# A minibinder against Regulator of G-protein signaling 1

The binder covered a mostly helical surface of Regulator of G-protein signaling 1 from Otophysi, where aromatic and aliphatic side chains lay among charged residues, next to the start of the target chain.

Target sequence: TDSVLHLAFQEFLRSEYSEENILFWLACEDYKKIKNTSEMIITANRIYSEFVQVEAPRQINIDCGTRANITKNISEPNLNSFDTAQKLIFSLMARDCYPRFLKSEIYQSILRKWFDVK

Starting binder, 68 residues: MTKKEKDNYYIAIFYILGKADDETDPKKRKKYFRSVRKLGKKIGIDASKYPDEELGAVMLEEFLKWMN

The structures and outcomes here are all predictions, with no affinity measurements behind them.

In the starting model, binder helix 1 ran from target Thr1 and Ser3 across Leu5 and Tyr98 and along the stretch from Lys103 to Phe115. Helix 3 lay on a hydrophobic patch around target Phe9, Trp25 and Phe90, while helix 2 made no steady contact. Each candidate was made from the parent, meaning the best design at that point, and compared with it. Changes always refer to binder residues.

1. Lys3Met, Ala57Leu and Leu64Ala were predicted to destabilize the complex greatly. In the parent, Lys3 rested on target Thr1, Ala57 on Phe90, and Leu64 among target Phe9, Ile22, Trp25 and Phe90. The candidate could not be placed reliably. Alanine may have left that hydrophobic patch unfilled, although its effect could not be separated from the others.

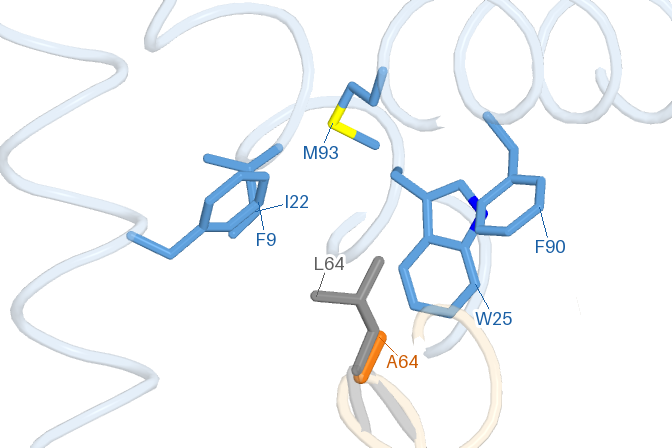
Leu64Ala laid onto the parent's pose, with the old side chain gray, the new one orange, and target residues including Phe9, Trp25 and Phe90 blue. Only one of the repeated predictions is pictured each time, with dashes for its possible hydrogen bonds; the text follows the consensus of the predictions, so the two can differ.

2. Lys3Arg, Phe33Tyr and Leu64Ile left the score about level, and the parent stayed. Arg3 only grazed the start of the target chain, and position 33 in helix 2 had no steady partner before or after. Ile64 kept target Ile22, Trp25 and Phe90, while binder Phe63 took over the contact with Phe9. Another aliphatic side chain of similar size seemed acceptable at 64.

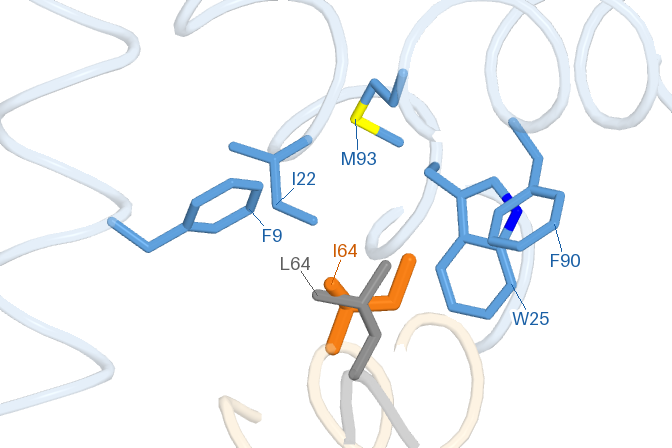
Leu64Ile among target Phe9, Ile22, Trp25, Phe90 and Met93.

3. The calculation disfavored Ala12Leu with Glu61Asp. Ala12 had lain against target Trp114 and Glu61 against target Phe90, but no dependable pose emerged for the candidate. Leucine may have crowded the tryptophan, or the shorter aspartate may have offered the phenylalanine too little surface.

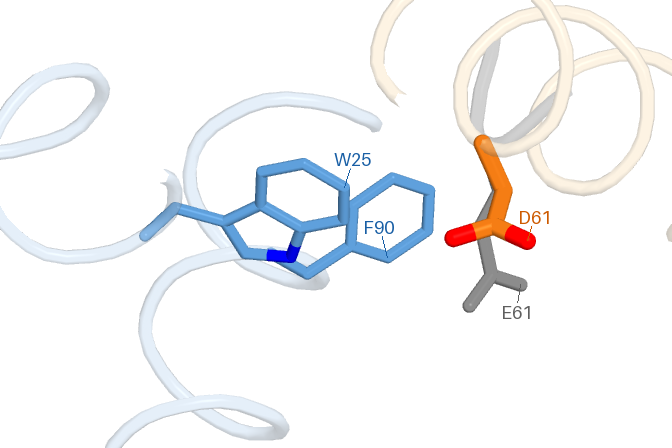
Glu61Asp beside target Trp25 and Phe90.

4. Tyr15Ile alone was far inferior by the score. The parent's tyrosine, in helix 1, lay against target Leu111 and Phe115 and had a backbone hydrogen bond with target Tyr107. With isoleucine, the binder's placement became uncertain. A short, β-branched side chain probably could not cover this surface as a flat ring did.

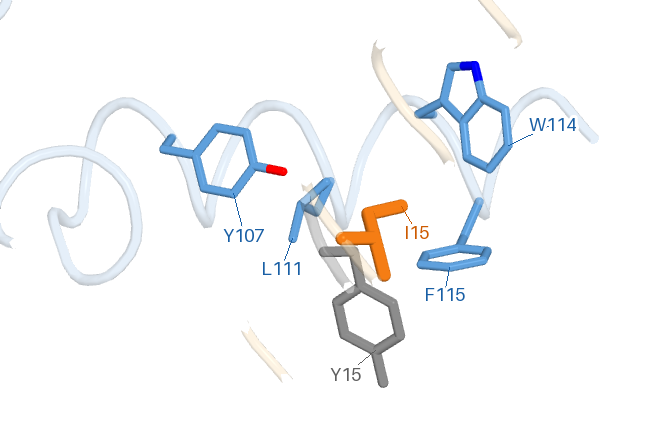
Tyr15Ile near target Tyr107, Leu111, Trp114 and Phe115.

5. Phe14Val and Asp22Asn were predicted to diminish binding. Val14 touched target Leu102 and Tyr107 in place of Leu5 and Tyr98, and neutral Asn22 gave up the salt bridge to target Lys103. Binder Ile11 also lost its backbone hydrogen bond with Tyr107, though binder Lys65 gained target Trp25. Removing either the ring or the charge could account for the decline.

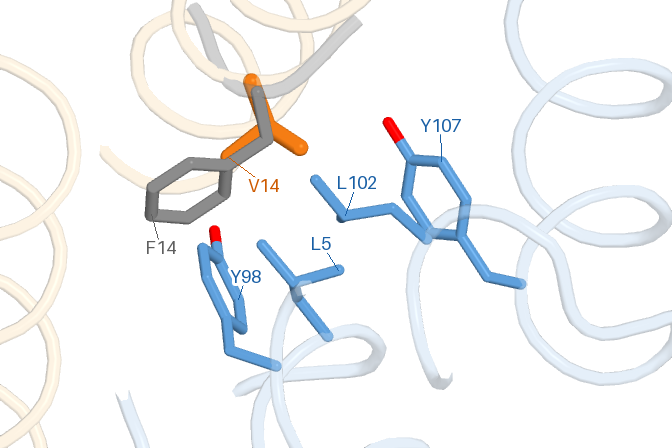
Phe14Val with target Leu5, Tyr98, Leu102 and Tyr107.

6. The candidate with Lys3Leu, Phe14Gln and Leu64Arg was strongly disfavored by the calculation, and its position on the target was unresolved. Besides altering the residue next to target Thr1, it put polar groups where Phe14 and Leu64 had met hydrophobic surface. Burying an amide or a charge without a partner is costly, which may have weakened both contacting helices at once.

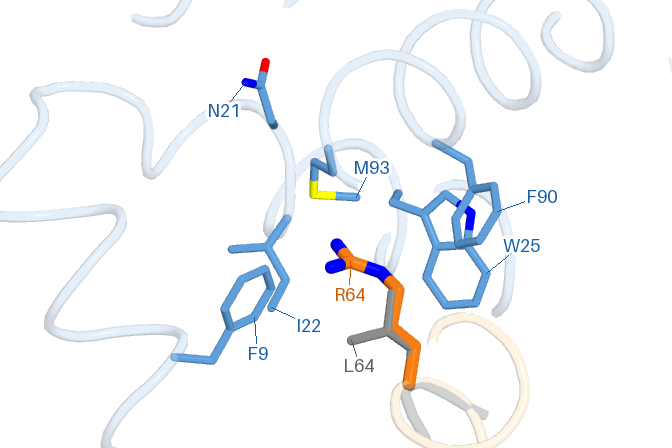
Leu64Arg laid onto the parent's pose, near target Phe9, Ile22, Trp25 and Phe90.

7. Asp22Gln, Leu60Val and Glu61Leu were predicted to diminish binding sharply. No trustworthy pose was found. Glutamine removed the charge that had paired with target Lys103, and valine may have been too short to span target Phe90, Ala94 and Tyr98 as Leu60 had. The part played by Leu61, replacing a glutamate that met Phe90, was unclear.

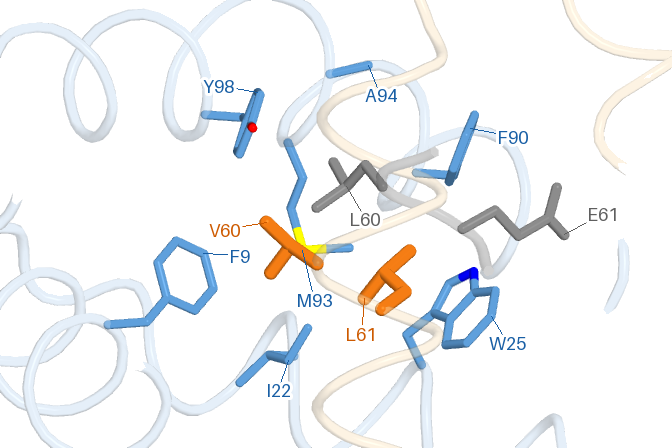
Leu60Val and Glu61Leu facing target residues including Trp25, Phe90, Ala94 and Tyr98.

8. With Asp7Leu, Glu61Ile and Phe63Gln, the design was much inferior by the score and had no well-defined placement. Leucine lacked the side-chain oxygens that Asp7 could offer target Ser3, and glutamine replaced the ring that had covered target Leu5 and His6. Either loss could have mattered, as could the branched side chain at 61 beside target Phe90.

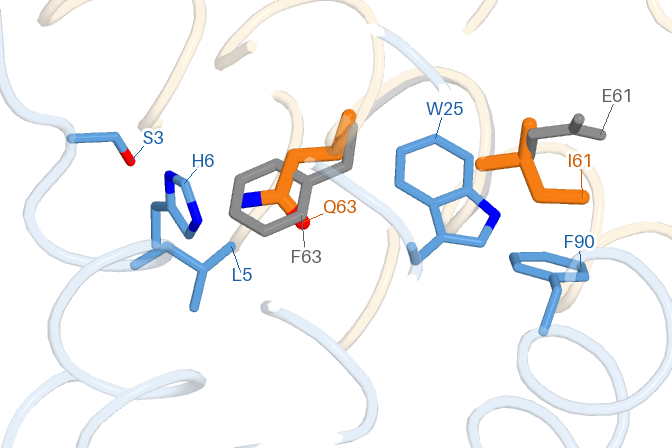
Glu61Ile and Phe63Gln laid onto the parent's pose, with target Ser3, Leu5, His6, Trp25 and Phe90.

9. Phe14Arg, Gly18Gln and Phe63Ala were predicted to destabilize the complex severely. Both phenylalanines had leaned on target Leu5, one from helix 1 and one from helix 3, whereas Gly18 had no steady partner. Dismantling this shared hydrophobic cluster was a plausible cause, but the candidate's pose was too uncertain to confirm it.

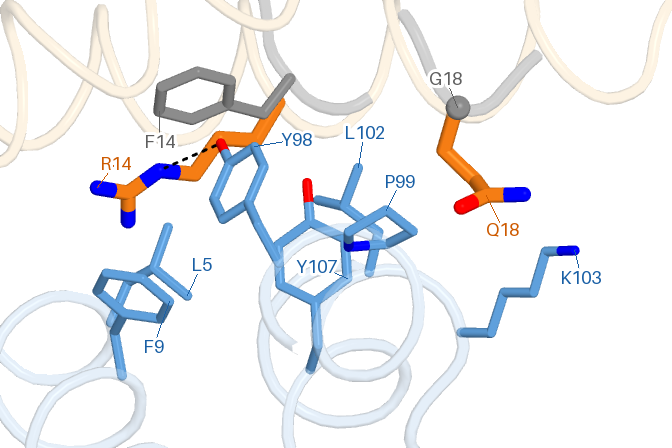
Phe14Arg and Gly18Gln near target residues including Leu5, Tyr98, Leu102 and Lys103.

10. Leu17Gly alone was far superior by the score and became the parent. Leu17 in helix 1 had only brushed target Tyr98, and glycine made no steady contact. Binder Asp7 gained a hydrogen bond to the backbone of target Leu5, binder Phe14 and Phe63 reached target Leu102 and Phe9 respectively, and binder Met67 left target Ser3. The same shifts had appeared in candidate 2 without benefit, so the contacts did not explain the gain. Removing bulk near Tyr98 may have eased the fit.

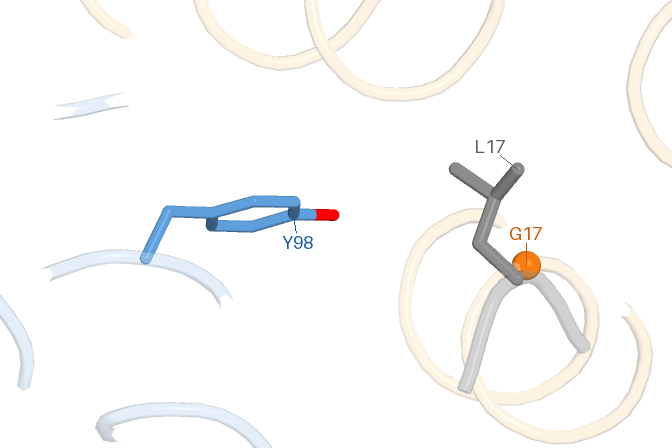
Leu17Gly beside target Tyr98.

11. Asp7Glu and Asp21Arg were predicted to boost binding, and both were carried forward. Longer by a methylene, Glu7 kept the hydrogen bonds to target Ser3 and the Leu5 backbone, added one to the Val4 backbone, and lay against Val4 and Leu5. A carboxylate suits the exposed backbone amides at the start of a helix. Arg21 reached target Pro99, where aspartate had made no steady contact, so either change could have contributed. In helix 3, Leu60 replaced Phe63 on target Phe9, and contacts from Leu64 to target Ile22 and Trp66 to target His6 lapsed.

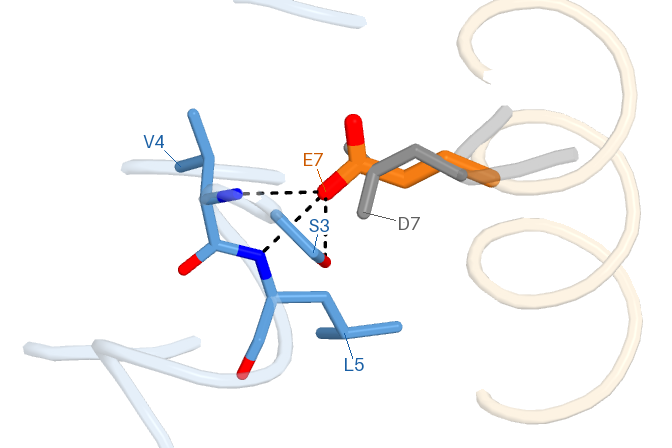
Asp7Glu next to target Ser3, Val4 and Leu5.

12. Phe33Tyr on its own made no appreciable difference to the calculation and was not kept. Neither ring engaged the target steadily from helix 2, so the added hydroxyl presumably had little to act on. Binder Phe14 lost a contact with target Tyr107 at no evident cost.

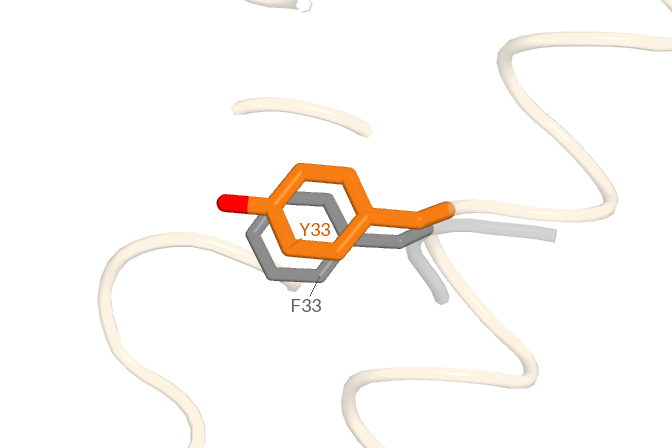
Phe33Tyr, with no target residue near enough to be drawn.

13. Lys31Arg, Glu61Tyr and Leu64Met gave a candidate inferior by the score. Position 31 remained off the interface. Tyr61 touched target Trp25 as well as Phe90, and Met64 exchanged target Phe9 for Ile22 and Met93, while binder Phe14 lost target Tyr107. The broader packing did not make a better design, and the contacts offered no clear reason why.

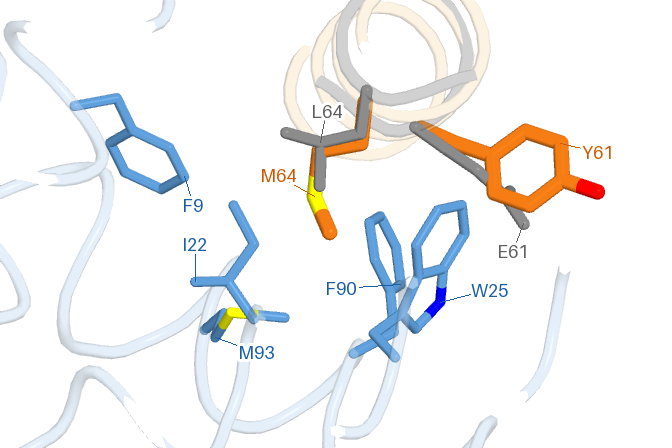
Leu64Met and Glu61Tyr against target Phe9, Ile22, Trp25, Phe90 and Met93.

14. Glu7Asp, Tyr15His and Leu64Phe were predicted to leave binding about the same, so the parent was retained. Asp7 lost its hold on target Val4, while Phe64 added target Ile22 and Met93 to leucine's partners. His15 preserved tyrosine's contacts with target Tyr107, Leu111 and Phe115, which fitted a preference for a flat ring there. Gains and losses may have cancelled.

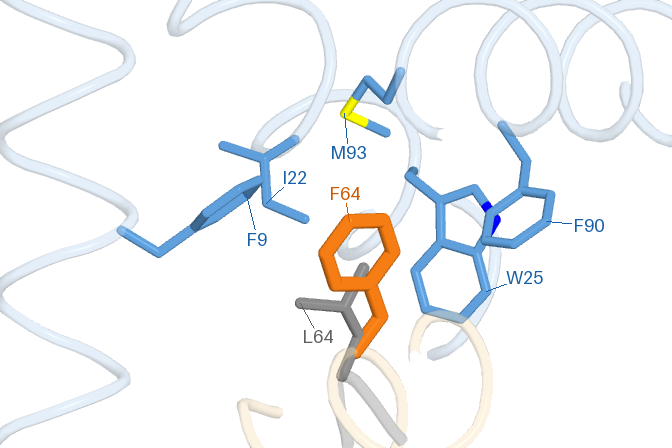
Leu64Phe among target Phe9, Ile22, Trp25, Phe90 and Met93.

15. Arg21Lys, Gly56Ala and Phe63Tyr were heavily disfavored by the calculation, and no reliable pose remained. Arg21 had met target Pro99, Gly56 had skimmed target Tyr98, and Phe63 had covered target Leu5 and His6. Each change was chemically conservative, but an added methyl at 56 or hydroxyl at 63 may have found no room.

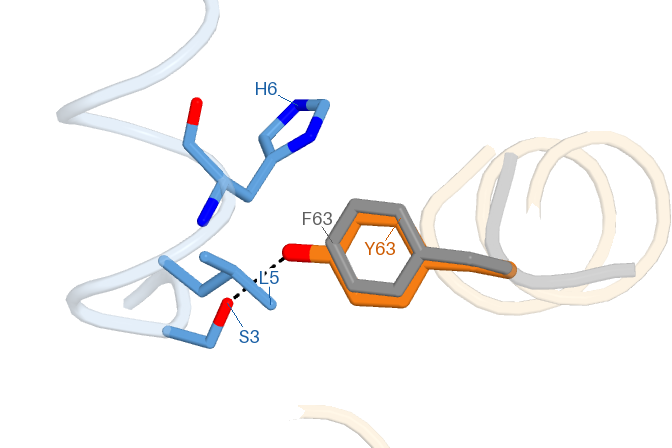
Phe63Tyr beside target Ser3, Leu5 and His6.

16. Ala12Gly with Glu61Tyr was predicted to destabilize the complex. Gly12 nearly lost touch with target Trp114, and glycine also tends to loosen a helix. Tyr61 again added target Trp25, and binder Lys65 formed a salt bridge with target Glu29, without rescuing the candidate. Tyrosine at 61 had now appeared in two inferior candidates, though never alone.

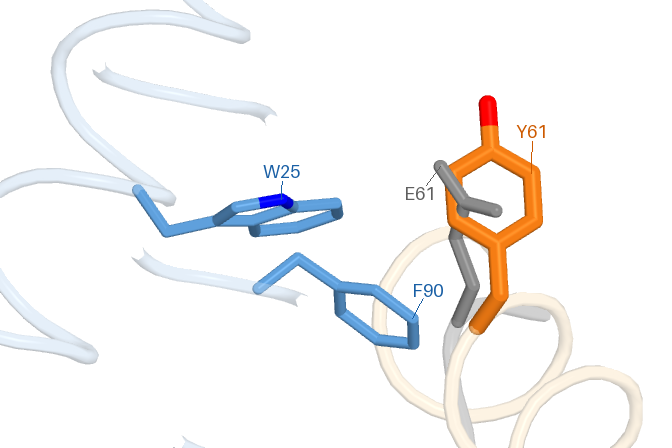
Glu61Tyr with target Trp25 and Phe90.

17. Gly17Asp, Lys42Glu and Leu64Met were favored by the calculation and formed the new parent. Asp17 made a hydrogen bond to target Tyr98, which glycine had not engaged, and binder Arg21 settled against the same ring. Position 42 stayed off the interface. Met64 traded target Phe9 for Met93, binder Glu61 gained target Trp25, and binder Phe14 lost target Tyr107. The new hydrogen bond was a plausible source of the gain, but no candidate isolated it.

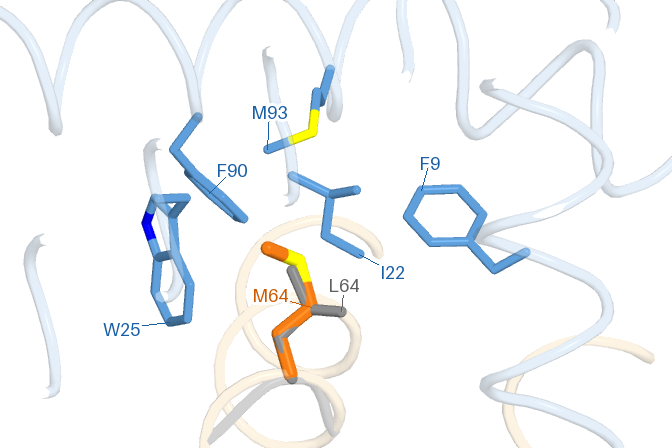
Leu64Met near target Phe9, Ile22, Trp25, Phe90 and Met93.

18. Glu7Phe, Met64Phe and Asn68Thr were predicted to diminish binding greatly. Phe7 touched target Val4 and Leu5 but made none of glutamate's hydrogen bonds. Thr68, at the binder's end, lost the hydrogen bond to target Asp30 and only grazed Leu26 and its neighbors. Phe64 added target Phe9 and Ile22, while binder Ile11, Phe14 and Leu60 lost target Leu5, Leu102 and Phe9 respectively. Since candidate 14 had tolerated Phe64, the missing polar contacts were the likelier cause.

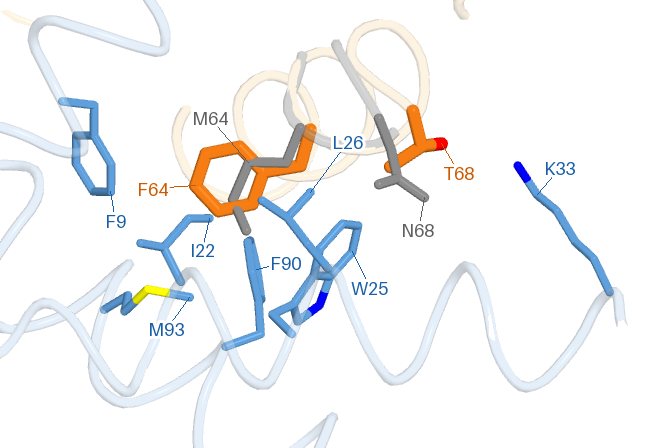
Met64Phe and Asn68Thr with target residues including Trp25, Leu26, Lys33 and Phe90.

The best design was candidate 17, far superior to the start by the score and with a confidently predicted interface. It carried Asp7Glu, Leu17Asp (by way of glycine), Asp21Arg, Lys42Glu and Leu64Met.

Final binder: MTKKEKENYYIAIFYIDGKARDETDPKKRKKYFRSVRKLGKEIGIDASKYPDEELGAVMLEEFMKWMN

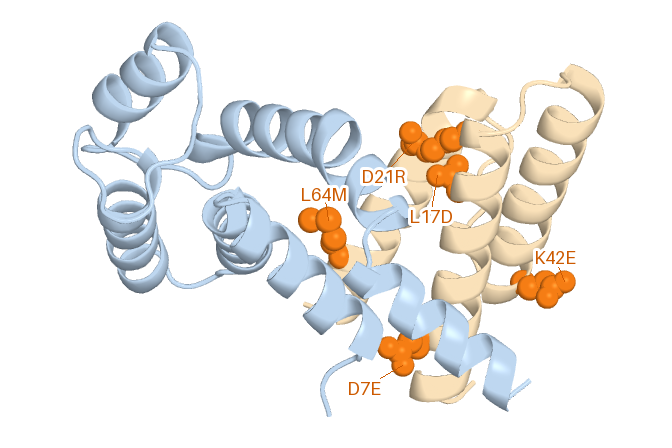
The whole final complex, with the target pale blue, the binder pale orange, and side chains that differ from the start as orange spheres.

Overall, the predictions favored a hydrophobic face on helices 1 and 3, bordered by polar contacts. On helix 1, this meant Ile11 and a small Ala12 against target Trp114, an aromatic Phe14 between target Leu5, Tyr98 and Leu102, and a flat ring at 15 for target Leu111 and Phe115. On helix 3, it meant Ala57 and Leu60 on target Phe90, Phe63 on target Leu5 and His6, and a sizeable nonpolar side chain at 64 for target Trp25 and Phe90. Leucine, isoleucine, phenylalanine and methionine each appeared workable at 64 in some combination.

At the edges, the calculation favored an acid at 7 for target Ser3 and the adjoining backbone, glycine or aspartate at 17 and arginine at 21 near target Tyr98, Asp22 opposite target Lys103, and Asn68 beside target Asp30. The clearest things to avoid, each shown by a single change, were leucine at 17 and isoleucine at 15. Combined changes also argued, less directly, against alanine or arginine at 64, a nonpolar residue at 7, a neutral one at 22, and the replacements tried for Ala12, Phe14, Glu61 and Phe63.